How does a small protein grip a surface crowded with positive charge? This site, on an HTH hxlR-type domain-containing protein, sets long, flexible lysines and arginines beside a few polar residues and a small greasy patch of phenylalanine and proline. A binder has to compete with water for all of them.

The target: MQRKNFDEMNCPIARTLDRVGEWWSILILRDAFFGRTKFDEFQRSTGIAPNILTRRLKSLVEAGLLEKRAYQDRPVRHEYLLTEMGRDLQPLLIALSMFGNRHFADRGVTMRITDLDTGVAALPVYVDSLTGKPIDADTFSLRSIKQR

The starting design, a 75-residue helical minibinder: MNKVLEEAVEIVNELVLNGYSLEQATEQAEEFLREMAAEKYAGYPGDLRKRLEEKFYQKYRKLLLKEVYKRYLNQ

Structure prediction before any mutation:
Amino acid sequence: MQRKNFDEMNCPIARTLDRVGEWWSILILRDAFFGRTKFDEFQRSTGIAPNILTRRLKSLVEAGLLEKRAYQDRPVRHEYLLTEMGRDLQPLLIALSMFGNRHFADRGVTMRITDLDTGVAALPVYVDSLTGKPIDADTFSLRSIKQR
Amino acid sequence: MNKVLEEAVEIVNELVLNGYSLEQATEQAEEFLREMAAEKYAGYPGDLRKRLEEKFYQKYRKLLLKEVYKRYLNQ
């Protein structure tokens, strides 16, 4: 049975998963946020088979999350840089790390968001930028809206 | 050029540009062909599946090696 793409769901979460829902895609983006830009850096960090890494990087470039740029002419060498759209995924990576730290930390917490000035670990929360109110399941809901 | 063959050749080209030897890059493209065969015949019963996968793999491996030879070795 072939997997159906998510276009027919008309759901923004599904549309995002069409771009980053493949197994390695989020981990490659994590590495890009840590400043890795080179193929061998991604490969060493993730252990992805090179043929798979090639295809995943191509897909992330096609989705507009990374851009491929020449950094050397002889021989031509490329790096993979986060686009503006790619950088907008940082809050998603933070949310994934917080969920993992809360529910799957049997071997301890290995990643934290840290204030660059103080060195103190942050405890991220979502807030409504218009009102300052914290966003959680008890106070806000995610709702479908009608399209016109 | 067939889309499967085009992607296999692209894998070779990209890996060579990323510093892999031609042998290593070609092996990775062969692994890609194995993955494509497995995906194509995933719904087939056991012995038939294996025969179809191998036939697919050998067909495209032959085409891949011919193209690699033309681009990297025959000049």
């Amino acid at each position: 049975m072939q997997r159906k793409n998510f276009d027919e769901m008309n759901c923004p979460i599904a549309r995002t998963l069409d771009r980053v829902g493949e197994w390695w895609s989020i981990l490659i983006l994590r590495d890009a946020f840590f400043g890795r830009t080179k193929f061998d850096e991604f490969q060493r960090s993730t252990g992805i088979a090179p043929n798979i890494l090639t295809r995943r990087l191509k897909s992330l470039v096609e989705a507009g999350l990374l851009e491929k740029r020449a950094y050397q002419d002889r021989p031509v060498r490329h790096e993979y840089l986060l686009t503006e759209m790619g950088r907008d995924l940082q809050p998603l990576l933070i949310a994934l790390s917080m969920f993992g730290n809360r529910h799957f930390a049997d071997r301890g917490v290995t990643m934290r968001i840290t204030d660059l000035d103080t060195g103190v670990a942050a405890l991220p929360v979502y807030v409504d930028s218009l009102t300052g109110k914290p966003i959680d399941a008890d106070t806000f809901s995610l709702r479908s809206i009608k399209q016109r | 050029m067939n889309k499967v063959l085009e992607e296999a050749v692209e894998i070779v080209n990209e890996l060579v540009l990323n510093g892999y030897s031609l042998e290593q890059a070609t092996e990775q493209a062969e692994e890609f062909l194995r993955e494509m065969a497995a995906e194509k015949y995933a719904g087939y019963p056991g012995d038939l599946r294996k025969r179809l996968e191998e036939k697919f793999y050998q067909k495209y491996r032959k085409l891949l090696l011919k193209e690699v030879y033309k681009r990297y070795l025959n000049q």

The binder works through its first two helices and the loop between them. Its L15 and Y20 cover the target's F39 and P50, while its I11 and F32 lie against the target's N51 and R55. Around them, binder glutamates pair with the target's R55, K58 and K68.

Every structure and outcome here is computed, with no experimental confirmation. Each design modifies the running best, initially the starting design.

## Design 1: L17F+N18D

With L17F+N18D, predicted engagement of the target wanes sharply. Binder L17 had a backbone hydrogen bond to target R77, and binder N18 rested on target F39. The variant cannot be placed reliably, so any explanation is an inference, but a charged aspartate may be a poor neighbour for that aromatic ring.

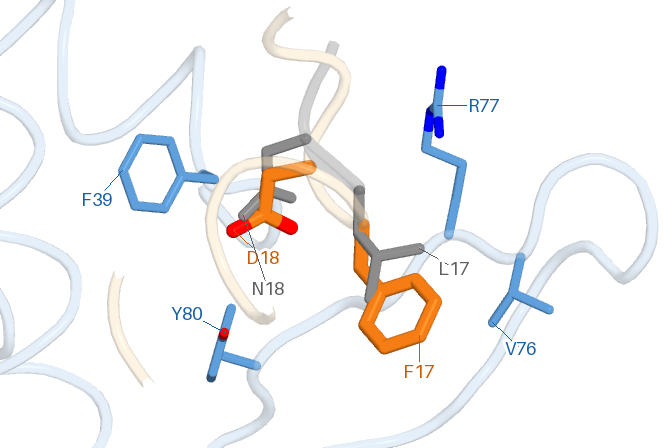
L17F+N18D beside target F39, V76, R77 and Y80, with old side chains gray, new ones orange and target residues blue. In every panel, a dashed line is a polar contact in that particular model; the text follows the consensus of the predictions, so the two can differ.

## Design 2: E7K+V16L+F32R

Next comes E7K+V16L+F32R, and modelled binding drops steeply. Binder E7 formed a salt bridge with target R55, and binder F32 lay against the same arginine. Both become positive, which plausibly brings repulsion, though no dependable complex emerges to show it.

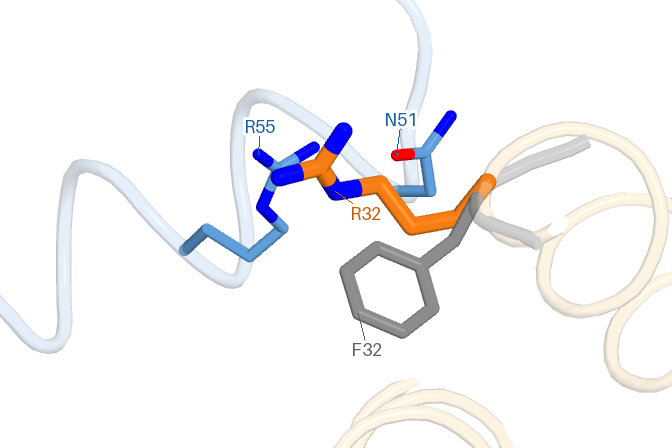
F32R laid onto the earlier pose, near target N51 and R55.

## Design 3: L17Q+F32D

Relative to the running best, L17Q+F32D is predicted to bind worse. Binder D32 hydrogen-bonds to target N51 and pairs with target R55, while binder Q17 touches target H78. But the backbone bond to target R77 goes, as does binder Q28's packing against target N51. The new polar contacts apparently fail to repay the losses.

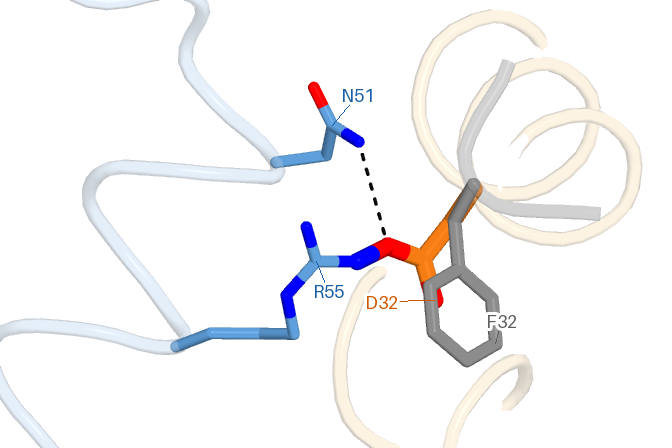
F32D with target N51 and R55.

## Design 4: E7S+E14R+F32W

Built from the running best, E7S+E14R+F32W is computed to be a much weaker binder. It removes the acids that paired with target R55 and K68, and finds no convincing position. An arginine at binder position 14 may also repel target K68.

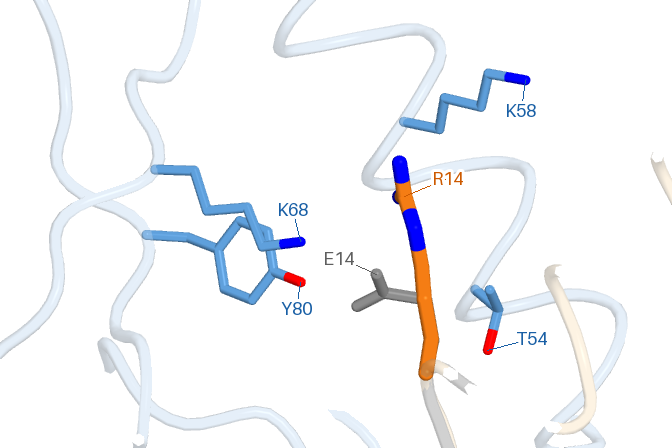
E14R laid onto the earlier pose, near target T54, K58, K68 and Y80.

## Design 5: Y20R+F32W

If Y20R+F32W is introduced, the predicted verdict is severe impairment. Binder Y20 covered target F39 and P50, a job that a flat ring probably does better than a charged arginine. With the new geometry uncertain, the bulkier tryptophan could equally be responsible.

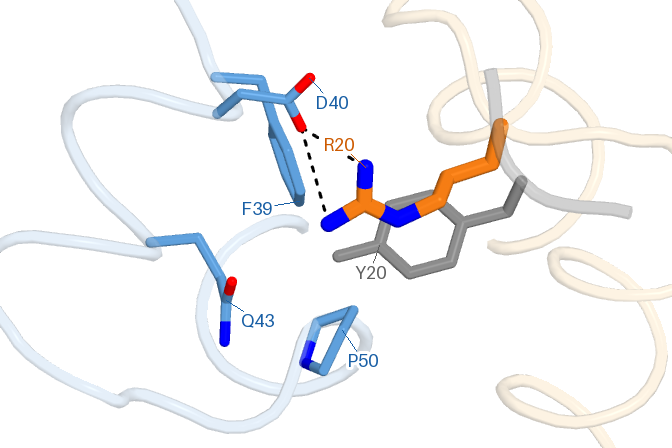
Y20R with target F39, D40, Q43 and P50.

## Design 6: V16R+F32Q+M36W

Once it carries V16R+F32Q+M36W, the binder is expected to hold the target far more loosely. Its V16 and M36 only grazed the target, so losing the F32 ring against target N51 and R55 is a natural suspect. There is no trustworthy structure to check this against.

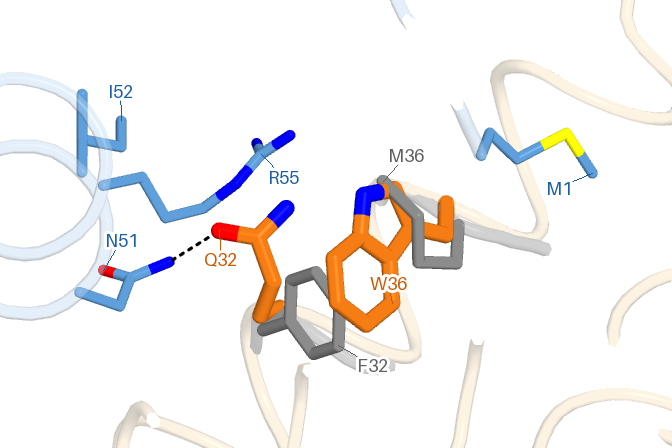
F32Q+M36W with target M1, N51, I52 and R55.

## Design 7: E10Q+L17W+E31N

Modelled engagement wanes with E10Q+L17W+E31N. Binder W17 keeps the backbone bond to target R77, and binder position 31 stays peripheral. However, binder Q10 offers target K58 a hydrogen bond in place of a salt bridge, and binder E7 loses its bridge to target R55. Weaker charge pairing may explain the decline.

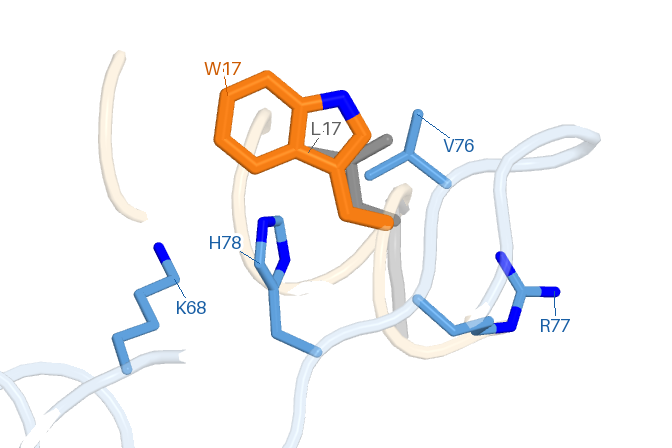
L17W with target K68, V76, R77 and H78.

## Design 8: I11F+L15M+L17D

Try I11F+L15M+L17D, and predicted binding plunges, leaving no clear binding mode. Binder I11 and L15 sat centrally, the first against target N51 and R55, the second against target F39 and P50. A large ring and a flexible methionine may fit there less well than compact, branched side chains.

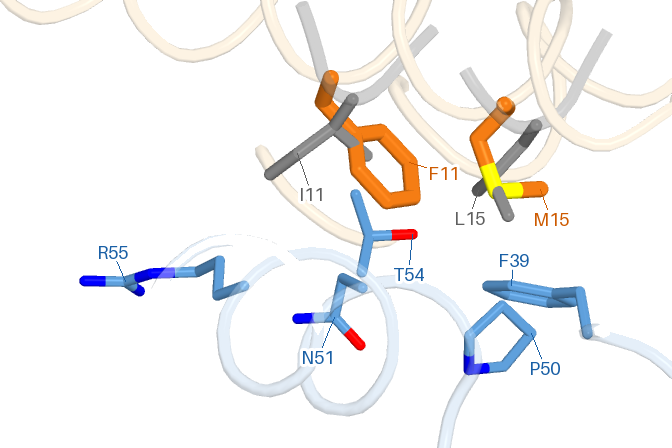
I11F+L15M with target F39, P50, N51, T54 and R55.

## Design 9: E10K+E31P

Compared with the running best, E10K+E31P is expected to bind far worse. Its placement is unresolved, but chemistry suggests two hazards. Lysine puts a like charge where binder E10 paired with target K58, and proline, lacking a backbone NH, may disrupt the binder's second helix.

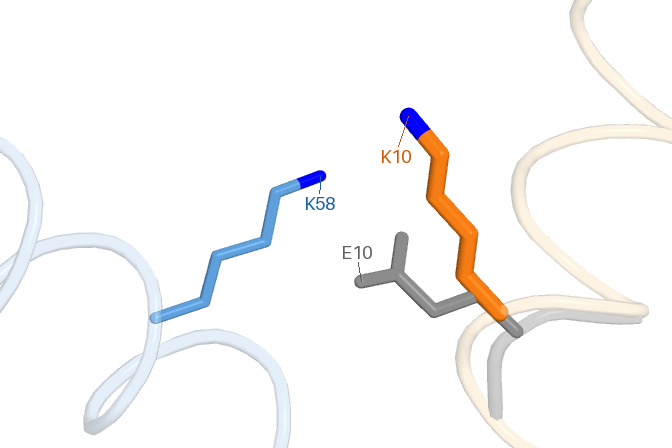
E10K with target K58.

## Design 10: E7Y+N18I+Y20F

The E7Y+N18I+Y20F variant is modelled as the weaker binder. It shifts on the target: binder Y7 meets target T54, K58 and K68, and binder E10 switches its salt bridge from target K58 to K68. Binder positions 18 and 20 let go of target F39, and that loss probably outweighs the gains.

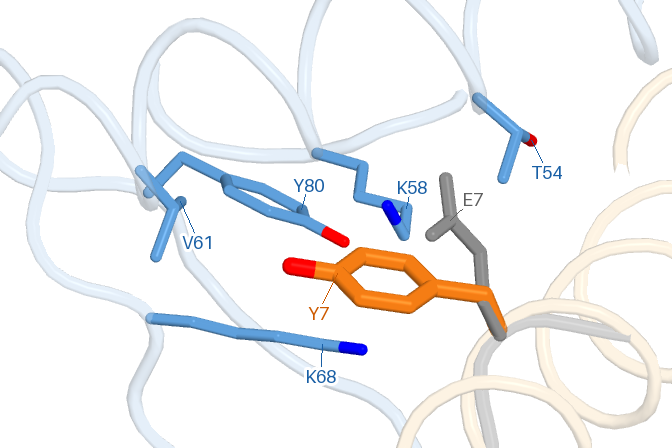
E7Y with target T54, K58, V61, K68 and Y80, the old binder laid onto the new pose.

## Design 11: E10Y+K55E

For E10Y+K55E, the predicted verdict is improvement. Binder Y10 lies against target T54 and K58, while binder E7 moves its salt bridge from target R55 to K58. The lysine thus gets both a ring to lean on and a charge partner.

Binder position 55, in the third helix, makes no lasting contact, but turning it negative may help at a distance. Neither change can be credited alone, and both carry forward in the new running best.

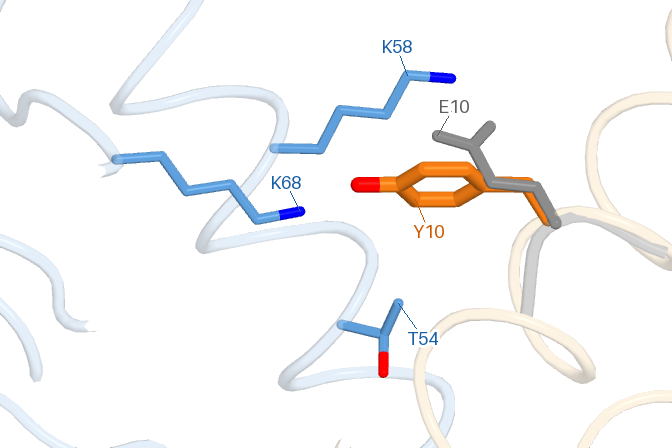
E10Y with target T54, K58 and K68.

## Design 12: Y10E+Q28E

With Y10E+Q28E in place, the binder is predicted to bind much more loosely. Binder E10 regains its bridge to target K58 but lacks the tyrosine's contact with target T54. Binder E28 hydrogen-bonds to target N51 yet no longer nestles against it. Either the lost ring or the new charge could be costly.

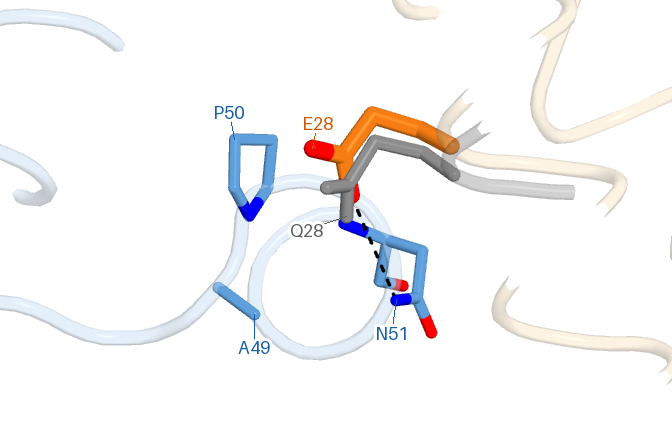
Q28E with target A49, P50 and N51.

## Design 13: N13E+Q24E+Y60E

Computed engagement intensifies with N13E+Q24E+Y60E. These binder positions, one each in the first three helices, make no persistent contact with the target before or after, so contacts do not explain the gain. Long-range attraction between a more negative binder and a positive site is plausible. All three changes join the running best.

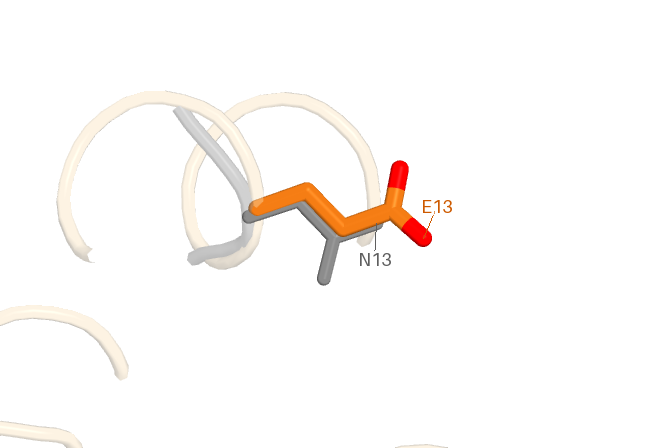
N13E, with no target residue close enough to draw.

## Design 14: E14A+Q28D+F32K

Try E14A+Q28D+F32K, and modelled binding falls heavily, with no credible arrangement of the pair. Alanine cannot keep binder E14's bridge to target K68. The shorter aspartate may miss binder Q28's hydrogen bonds to target N51, and the lysine would put positive charge near target R55.

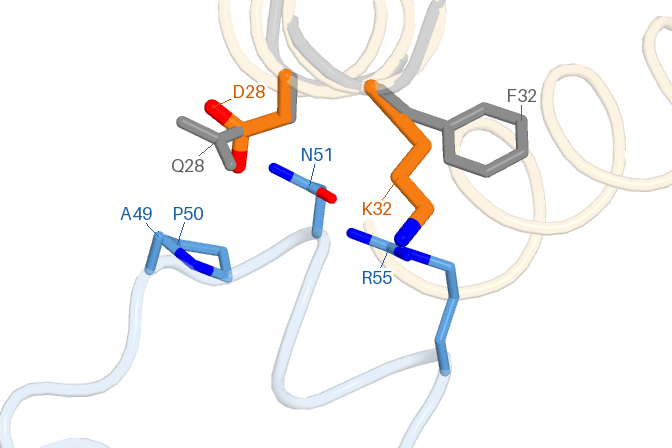
Q28D+F32K laid onto the earlier pose, near target A49, P50, N51 and R55.

## Design 15: Y10W+F32Q

Relative to the running best, Y10W+F32Q is predicted to bind far worse. Binder W10 spans target T54, R55 and K58, and binder Q32 hydrogen-bonds to target N51. Meanwhile, binder E7 swings its bridge from target K58 back to R55. These respectable contacts do not readily explain so large a loss, though the missing phenylalanine ring may matter.

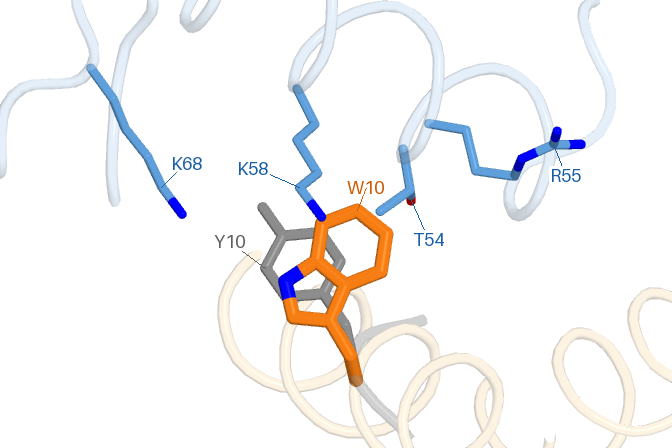
Y10W with target T54, R55, K58 and K68.

## Design 16: I11H+F32L

Built from the running best, I11H+F32L is expected to be much the weaker binder. Binder I11 and F32 both pressed against target R55, and their replacements have no reliable placement. Histidine is more polar and leucine has no flat face, so the arginine may lose a well-shaped nonpolar support.

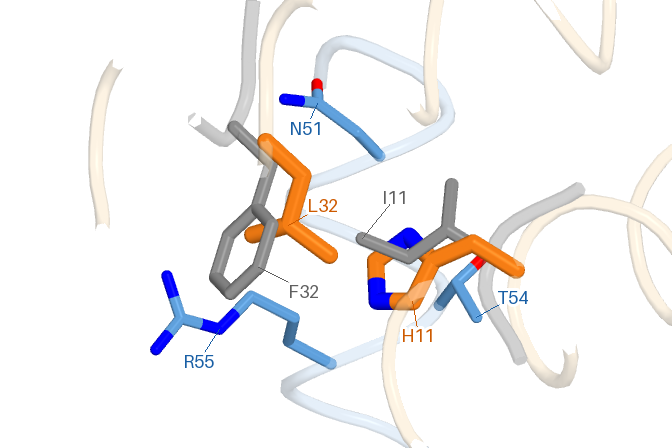
I11H+F32L with target N51, T54 and R55.

## Design 17: L15Y+Q28W+E39W

If L15Y+Q28W+E39W is introduced, the computed verdict is major impairment, with no well-defined complex. Binder E39 only brushed target R3, but binder L15 and Q28 both touched target P50. Large rings may crowd that spot and break the hydrogen bonds to target N51.

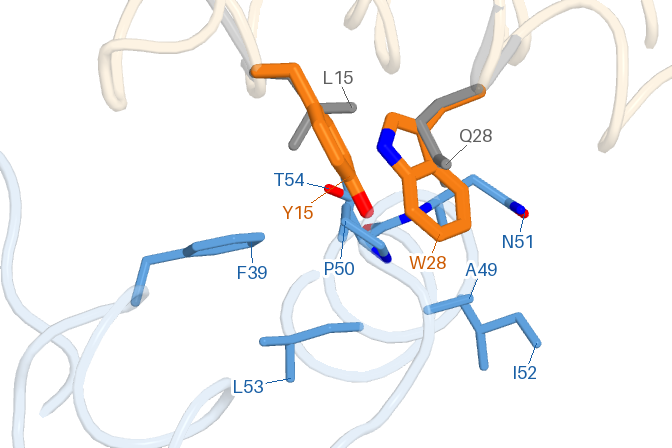
L15Y+Q28W laid onto the earlier pose, near target F39, P50, N51 and their neighbours.

## Design 18: L15P+Q28Y

Once it carries L15P+Q28Y, the binder is predicted to hold on far more loosely, in no settled position. Proline may distort the first helix where it meets target F39 and P50. Tyrosine, for its part, is unlikely to reproduce the glutamine amide's bonds to target N51.

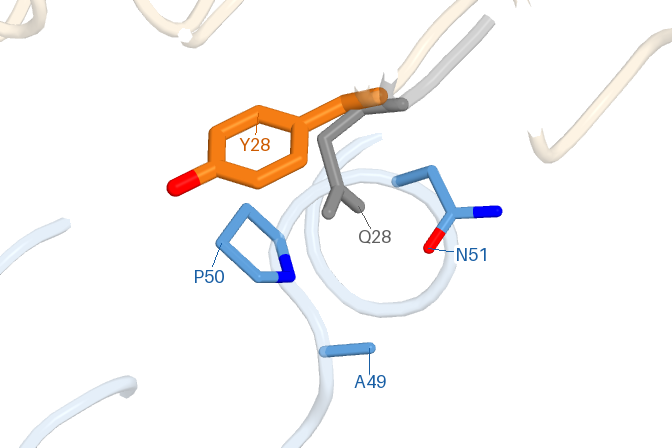
Q28Y with target A49, P50 and N51.

## Design 19: L15Y+Y20R

Predicted engagement wanes drastically with L15Y+Y20R. Both binder residues covered target F39 and P50. The new contacts are unknown, but extra bulk at one position and charge at the other probably suit this greasy patch poorly.

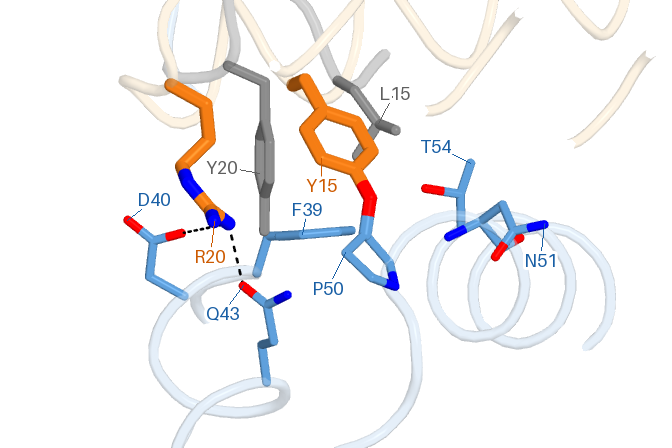
L15Y+Y20R with target F39, D40, Q43, P50, N51 and T54.

## What this target wants

The overall best is design 13, which carries E10Y+N13E+Q24E+K55E+Y60E. It is predicted to bind far better than the start, with a confidently modelled interface.

Its sequence: MNKVLEEAVYIVEELVLNGYSLEEATEQAEEFLREMAAEKYAGYPGDLRKRLEEEFYQKERKLLLKEVYKRYLNQ

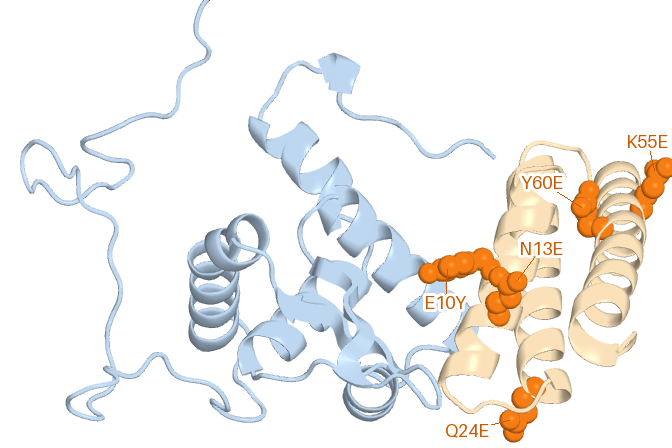
The final complex, with the target pale blue, the binder pale orange and side chains that differ from the start as orange spheres.

The predictions favor a closely fitted nonpolar centre: binder L15 and Y20 over target F39 and P50, a branched I11 against target N51 and R55, and F32 against target R55. Every design that replaces F32 fares worse, although none changes it alone. Neutral amides complete the centre, with binder N18 on target F39 and binder Q28 bonding to target N51. Binder position 17 adds a backbone bond to target R77.

Around that centre, they favor tyrosine at binder position 10 against target T54 and K58, and acids at binder positions 7, 14 and 35 to pair with target K58, K68 and R55, respectively. Both predicted gains also add glutamate away from the contact surface, whereas designs that put new acids at binder positions 17, 18, 28 or 32 all lose.

Because the changes always come in groups, each lesson remains an inference. On balance, the predictions argue against positive side chains facing this site, larger rings at binder positions 11, 15, 28 and 32, and prolines in the binding helices.